Biochemist: How does a minibinder grip a site made largely of greasy side chains and backbone groups, with charges scattered around them? The target is a sirtuin-type deacetylase domain protein from Coriobacteriia.

Target: METAKAVRIGRALAEADLVIIGASNGLDMAEGLNLFCADAHFQEAYGDLAQADGIGCILQGLASPDASVRRRWAERFHQKEYLEYEPGSLMNGLRRLTEHADTFVVTCNIDGHFARAGFDEERVLETEGGHAHVG

Starting binder: EEEFDLIFPSDDDDDKKVYPLREYREDDEDGNPLYIILVSRKDKDDVDEEEAKKIAKKYKKIVKKKVGPPFKKIVIIHFPDLN

Predicted starting complex, target first:
């Protein structure tokens, strides 16, 4: 990133009265969570279920037509991506860059990472446009 | 501002894990500045100005309903859908 651009962005953030973070799967992917592929994280966290259920990505498990598969994958997803989640440099950096201002989060991610990273849950709006309301 | 570079590194190297950032600035209806930072992980050109306006309009609607009174300086950090 050009130094002049980084300075302008940093100044805008420092001077902001309100920061809005709009998160879609691009944020998850920047953190190394990709719901659409069988990457190293998928193999490490889900490999046993993937083999047993014949499933090739997290989203496939969460959206399975088989209710027992959906339940197993939802339980594993909650364990691995929420309960065991430790904020990395991206999320910790977003928190630090925005903590001085009133901050509001609009996310369609289903992992709860903003709450785990210390963002005020009352100011996190979760818009679930994915598998959660497919019926 | 060095912290920003550590979180959103500029391009480098052959792996091309790039986070191109686009700045878009406008005033809201009350003349308050709105600053939008668009973050991408794909090897794409910046989002054009018309797409940035659509993104801004979307967030203004959501925030107006949830946050309420006018704000003086608003920064939006947008992580897009990368399917």
């Amino acid at each position: 990133m050009e130094t002049a651009k980084a300075v302008r962005i940093g100044r805008a953030l420092a001077e902001a009265d309100l920061v809005i973070i709009g998160a879609s799967n691009g944020l998850d992917m920047a953190e190394g969570l990709n719901l659409f592929c069988a990457d190293a994280h998928f193999q490490e966290a889900y490999g046993d279920l993937a083999q047993a259920d014949g499933i090739g990505c997290i989203l496939q498990g969460l959206a399975s037509p088989d209710a027992s598969v959906r339940r197993r994958w939802a339980e594993r997803f909650h364990q691995k991506e929420y309960l065991e989640y430790e904020p990395g440099s991206l999320m910790n950096g977003l928190r630090r860059l925005t903590e001085h201002a009133d901050t509001f989060v609009v996310t369609c991610n289903i992992d709860g990472h903003f709450a785990r990273a210390g963002f005020d849950e009352e100011r996190v709006l979760e818009t679930e446009g994915g598998h959660a309301h497919v019926g | 501002e060095e912290e920003f570079d550590l979180i959103f590194p500029s391009d480098d190297d052959d792996d091309k894990k790039v986070y191109p950032l686009r700045e878009y600035r406008e005033d809201d209806e009350d003349g308050n500045p709105l600053y939008i930072i668009l973050v991408s992980r794909k090897d794409k050109d910046d989002v054009d100005e018309e797409e940035a306006k659509k993104i801004a309009k979307k967030y203004k609607k959501i925030v107006k309903k949830k946050v309420g009174p006018p704000f003086k300086k608003i920064v939006i950090i947008h992580f897009p859908d990368l399917n």

Structural biologist: It has to bury hydrocarbon while giving polar groups partners. In the starting model, the binder's fourth strand pairs with the target's L18–G22 strand, and its first strand lies against target helices. Every structure and binding verdict here comes from computation, not experiment.

Biochemist: What does R41->P do in the binder?

Structural biologist: It is predicted to improve binding and becomes the baseline. Loop residue R41 only grazes target G26, M29 and A30, and proline makes no lasting contact. It may stiffen the loop, but the contacts don't explain the gain.

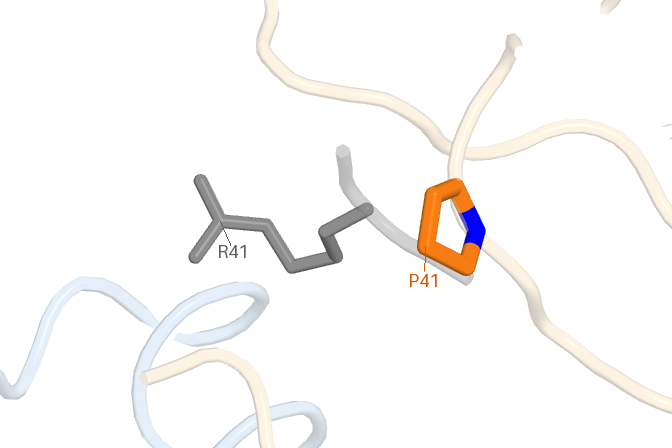
R41->P, with the old binder overlaid on the new pose and no target residue near enough to draw; close-ups show old side chains gray, new ones orange and target residues blue. Only one of the repeated predictions is pictured each time, with dashes for its possible hydrogen bonds; some don't hold up in repeat predictions, and the text doesn't count them.

Biochemist: And F4->Y with I37->N?

Structural biologist: The pair ranks worse. Binder position 4 leaves target M1, I9 and L97 for R8, while N37 loses isoleucine's contact with target I9. Both edits add polarity to a greasy patch, so either could be responsible.

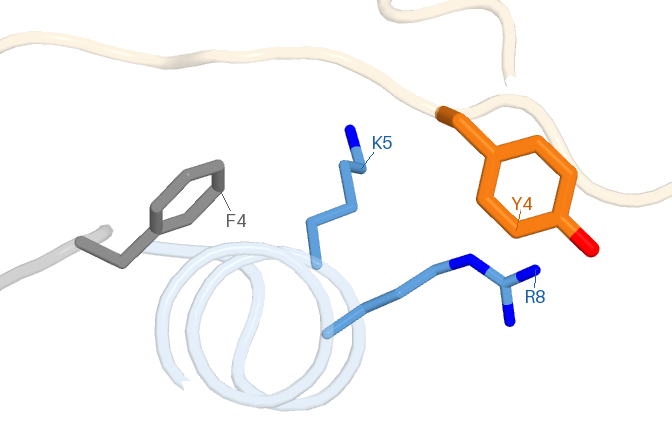
F4->Y near target K5 and R8, with the old binder overlaid on the new pose.

Biochemist: What about K72->R and I77->W?

Structural biologist: They are predicted to weaken binding. Both keep their backbone hydrogen bonds, and tryptophan reaches target L13, L94 and L97. However, binder F4 and L21 lose target M1, and I7 loses L90. The bulky ring may displace its neighbours.

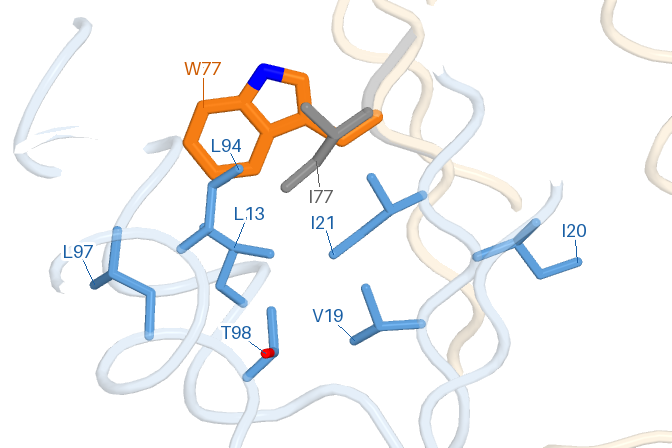
I77->W among target L13, L94 and L97.

Biochemist: Suppose the fourth strand takes K73->Y, I74->Y and I77->D?

Structural biologist: That is a large predicted loss, with no reliable pose to inspect. In the baseline, this stretch bonds to the backbone of target D17, L18, I20 and G22. Aspartate facing a hydrophobic surface is a plausible culprit, though the tyrosines could contribute.

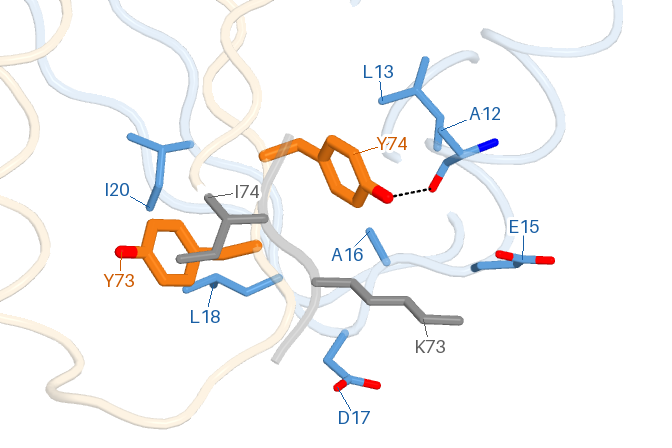
I74->Y and K73->Y with target E15, D17, L18 and I20.

Biochemist: How do K66->N, H78->R and F79->L fare?

Structural biologist: They are predicted to impair binding. Positions 66 and 78 keep similar contacts. Leucine still meets target I21, L27 and L94, but F79's backbone bond to target S24 disappears. That may loosen the strand's end, although no edit is isolated.

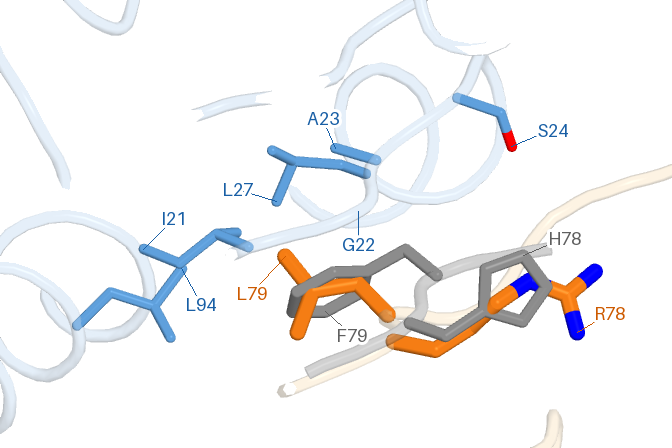
F79->L and H78->R near target I21, G22, S24, L27 and L94.

Biochemist: What happens with E3->L and V75->L?

Structural biologist: This variant ranks worse. Binder position 3 trades a salt bridge with target R96 for contact with L97. Position 75 stays paired but exchanges target A16 for V19. The lost charge pair or leucine's weaker strand preference could each matter.

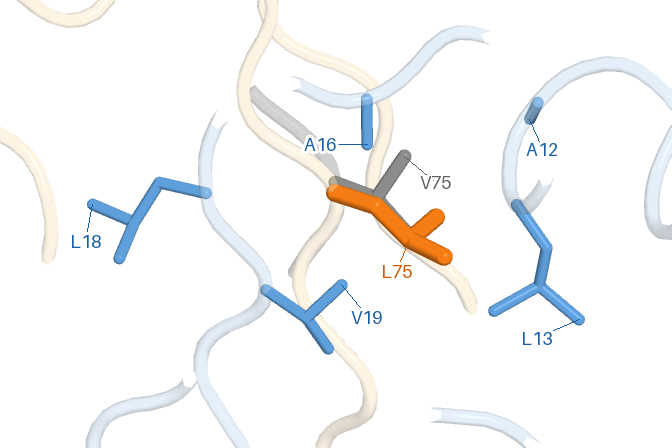
V75->L beside target A12, L13, A16 and V19.

Biochemist: And K72->H with L82->I?

Structural biologist: Predicted binding is essentially unchanged, so the baseline stays. These loop positions keep their bonds to target D17 and N25, and isoleucine still covers G26 and M29. Both bonds use the binder's backbone, which may explain the tolerance.

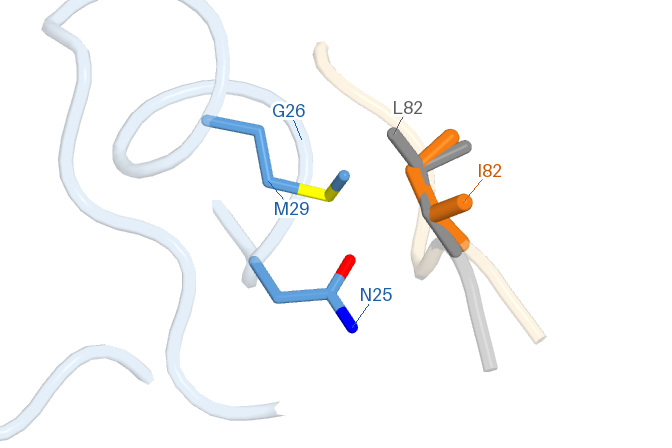
L82->I beside target N25, G26 and M29.

Biochemist: What do L21->F and V67->P do?

Structural biologist: They bring a predicted loss. Binder position 21 gives up target M1 and a backbone bond to K5, touching I9 instead. Proline loses valine's contact with target F104 and, lacking an amide hydrogen, may disturb the binder's helix.

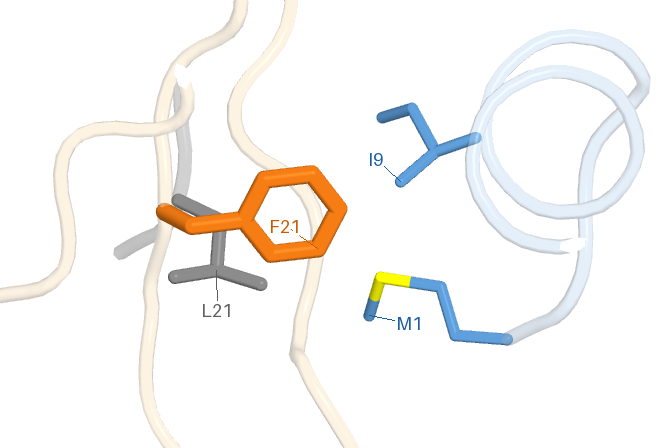
L21->F near target M1 and I9.

Biochemist: How about F8->M, K66->A and L82->T?

Structural biologist: Predicted binding weakens. Methionine retains target L90, but alanine hardly reaches F104. Threonine adds a hydrogen bond to target N25 while losing G26. The added bond may not repay the reduced nonpolar contact.

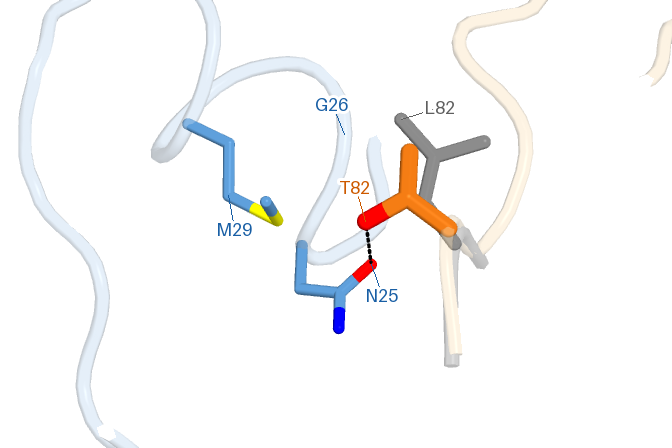
L82->T near target N25, G26 and M29.

Biochemist: And Y19->L with K64->I?

Structural biologist: The pair ranks better and is carried forward. Neither old residue holds a persistent target contact; leucine on the second strand now brushes target A30, and isoleucine in the helix brushes L18. Such light contacts leave the gain largely unexplained.

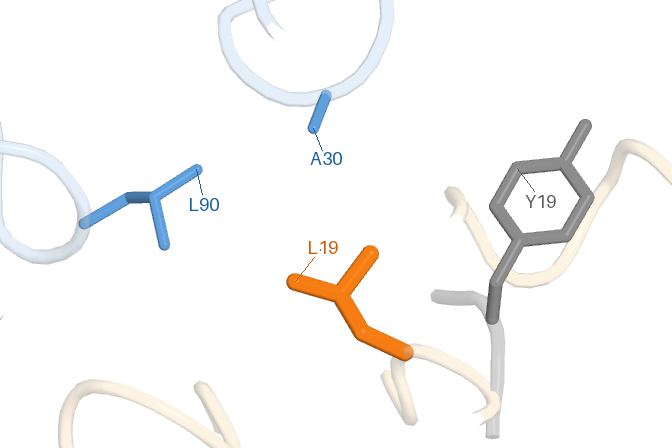
Y19->L with target A30 and L90.

Biochemist: What comes of F4->V, L21->V and I74->V?

Structural biologist: They are predicted to strengthen binding, giving a new baseline. V4 touches target K5 as well as A6, V21 loses its bond to K5, and V74 retains L18. Meanwhile, binder L6 gains target L97, and F8 and P9 gain G93. Smaller, strand-favoring side chains may let the sheet settle against that helix, but the credit is shared.

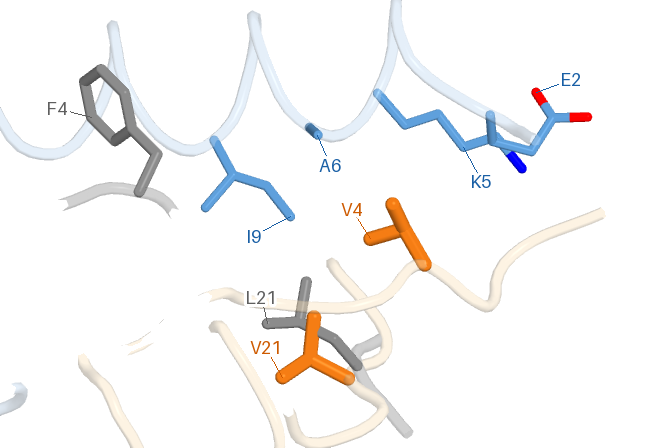
F4->V and L21->V near target K5, A6 and I9, with the old binder overlaid on the new pose.

Biochemist: What does F79->Y do alone?

Structural biologist: It is predicted to impair binding. The ring keeps target I21, L27 and L94 and its backbone bonds, but loses L90, and binder L6 loses L97. The hydroxyl probably fits poorly in this hydrocarbon pocket.

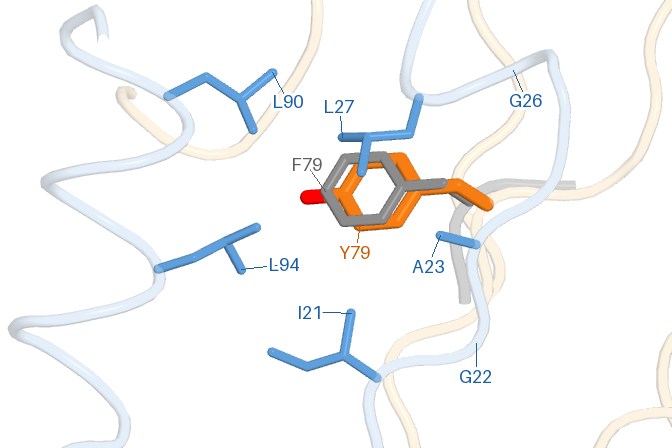
F79->Y among target I21, L27, L90 and L94.

Biochemist: And F8->I with I77->V?

Structural biologist: They rank worse. Binder position 8 loses target L94 and L97, while position 77 loses L13 and L94 despite staying paired. Both smaller residues seem to underfill the hydrophobic core of the interface.

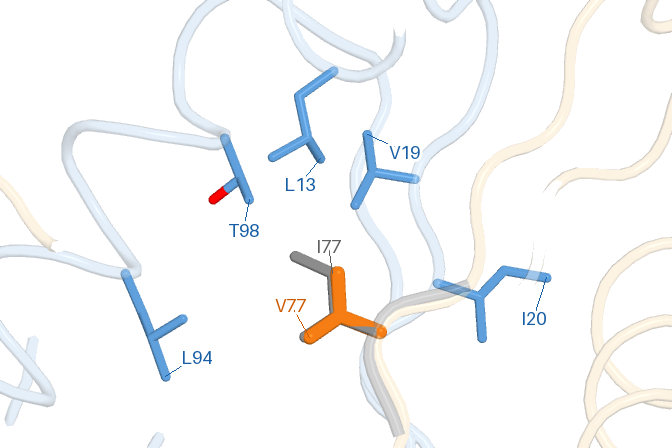
I77->V near target L13, V19 and L94.

Biochemist: What about V4->I?

Structural biologist: It ranks about level, so valine stays. Isoleucine keeps target K5 and swaps A6 for I9, apparently an even trade.

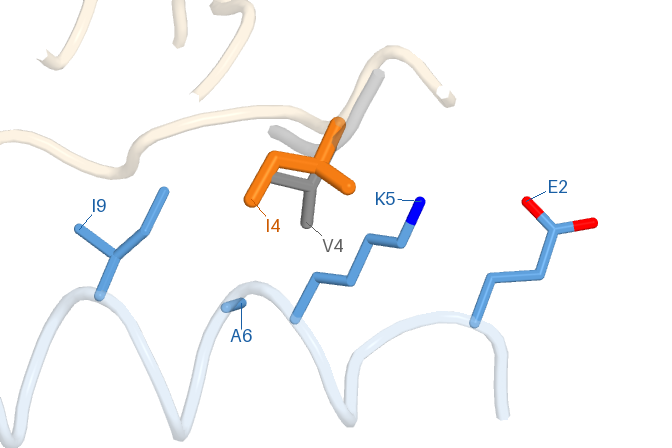
V4->I beside target K5, A6 and I9.

Biochemist: And F79->S?

Structural biologist: It is predicted to weaken binding greatly. Serine keeps the strand pairing and adds a hydrogen bond to target L27's backbone, but the ring's nonpolar contacts with I21, L27, L90 and L94 all vanish. Polar bonding apparently cannot replace a filled pocket.

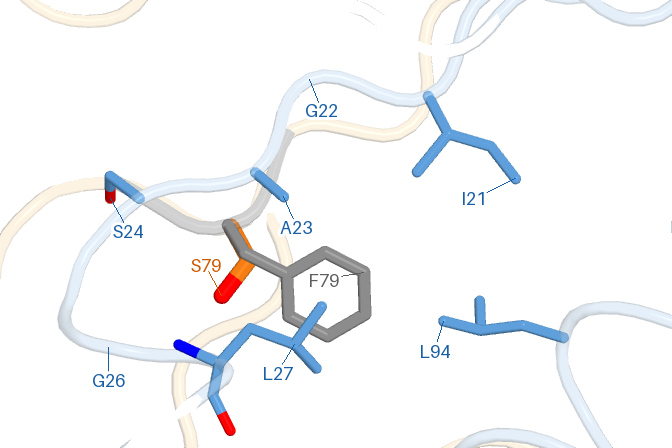
F79->S near target I21, S24, L27 and L94.

Biochemist: How do E1->L, Y59->L and P80->I rank?

Structural biologist: Worse than the baseline. Binder position 1 had little contact to lose. In the helix, L59 retains target V106 but loses G22. I80 bonds to target S24 instead of G26, and binder F79 loses its S24 pairing. Either the smaller helix residue or the rearranged loop could be costly.

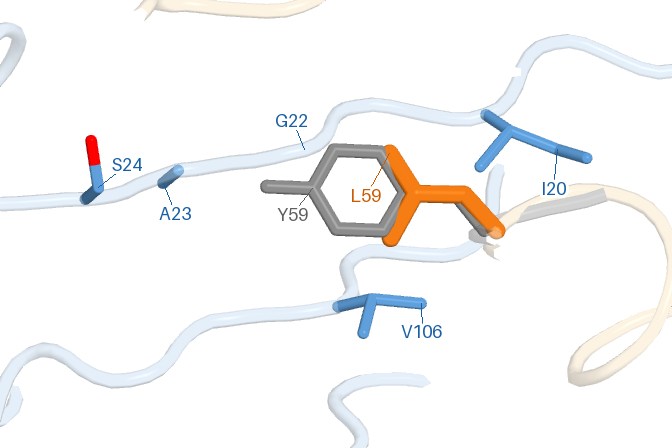
Y59->L near target I20, G22 and V106.

Biochemist: And E23->Y, K66->M and V75->I?

Structural biologist: There is no clear predicted change, and they are not kept. Tyrosine trades a salt bridge with target R8 for contact with I9, while binder E2 picks up R8, perhaps compensating. M66 still meets target L125, and I75 preserves valine's contacts.

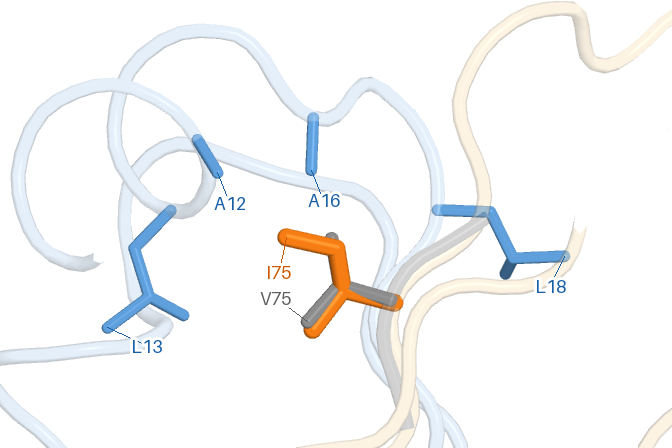
V75->I beside target A12, L13, A16 and L18.

Biochemist: Which design is best overall?

Structural biologist: The one carrying R41->P, Y19->L, K64->I, F4->V, L21->V and I74->V. It ranks far better than the start, with a confidently predicted interface.

Final binder: EEEVDLIFPSDDDDDKKVLPVREYREDDEDGNPLYIILVSPKDKDDVDEEEAKKIAKKYKKIVIKKVGPPFKKVVIIHFPDLN

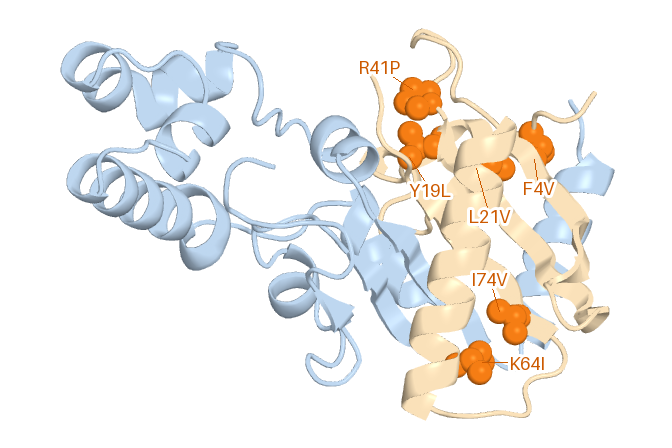
The final complex, with target pale blue, binder pale orange and side chains changed from the start as orange spheres.

Biochemist: So what does this target want?

Structural biologist: The predictions favor a binder strand, K73 through F79, paired with the target's backbone from D17 to S24. The clearest preference is phenylalanine at binder 79, against target I21, L27, L90 and L94. Variants that keep binder I77 and F8 over target L94 also fare better, although the evidence comes from combined edits.

Valine or isoleucine suits binder positions 4 and 75. The binder's helix covers target V106 and F104 with Y59, V63 and V67, while D11 and E23 pair with target R96 and R8 at the rim. The predictions argue against polar replacements at 79 and, less directly, against charge or great bulk at 77, shrinking 8 and 77 together, and proline at 67 in the helix.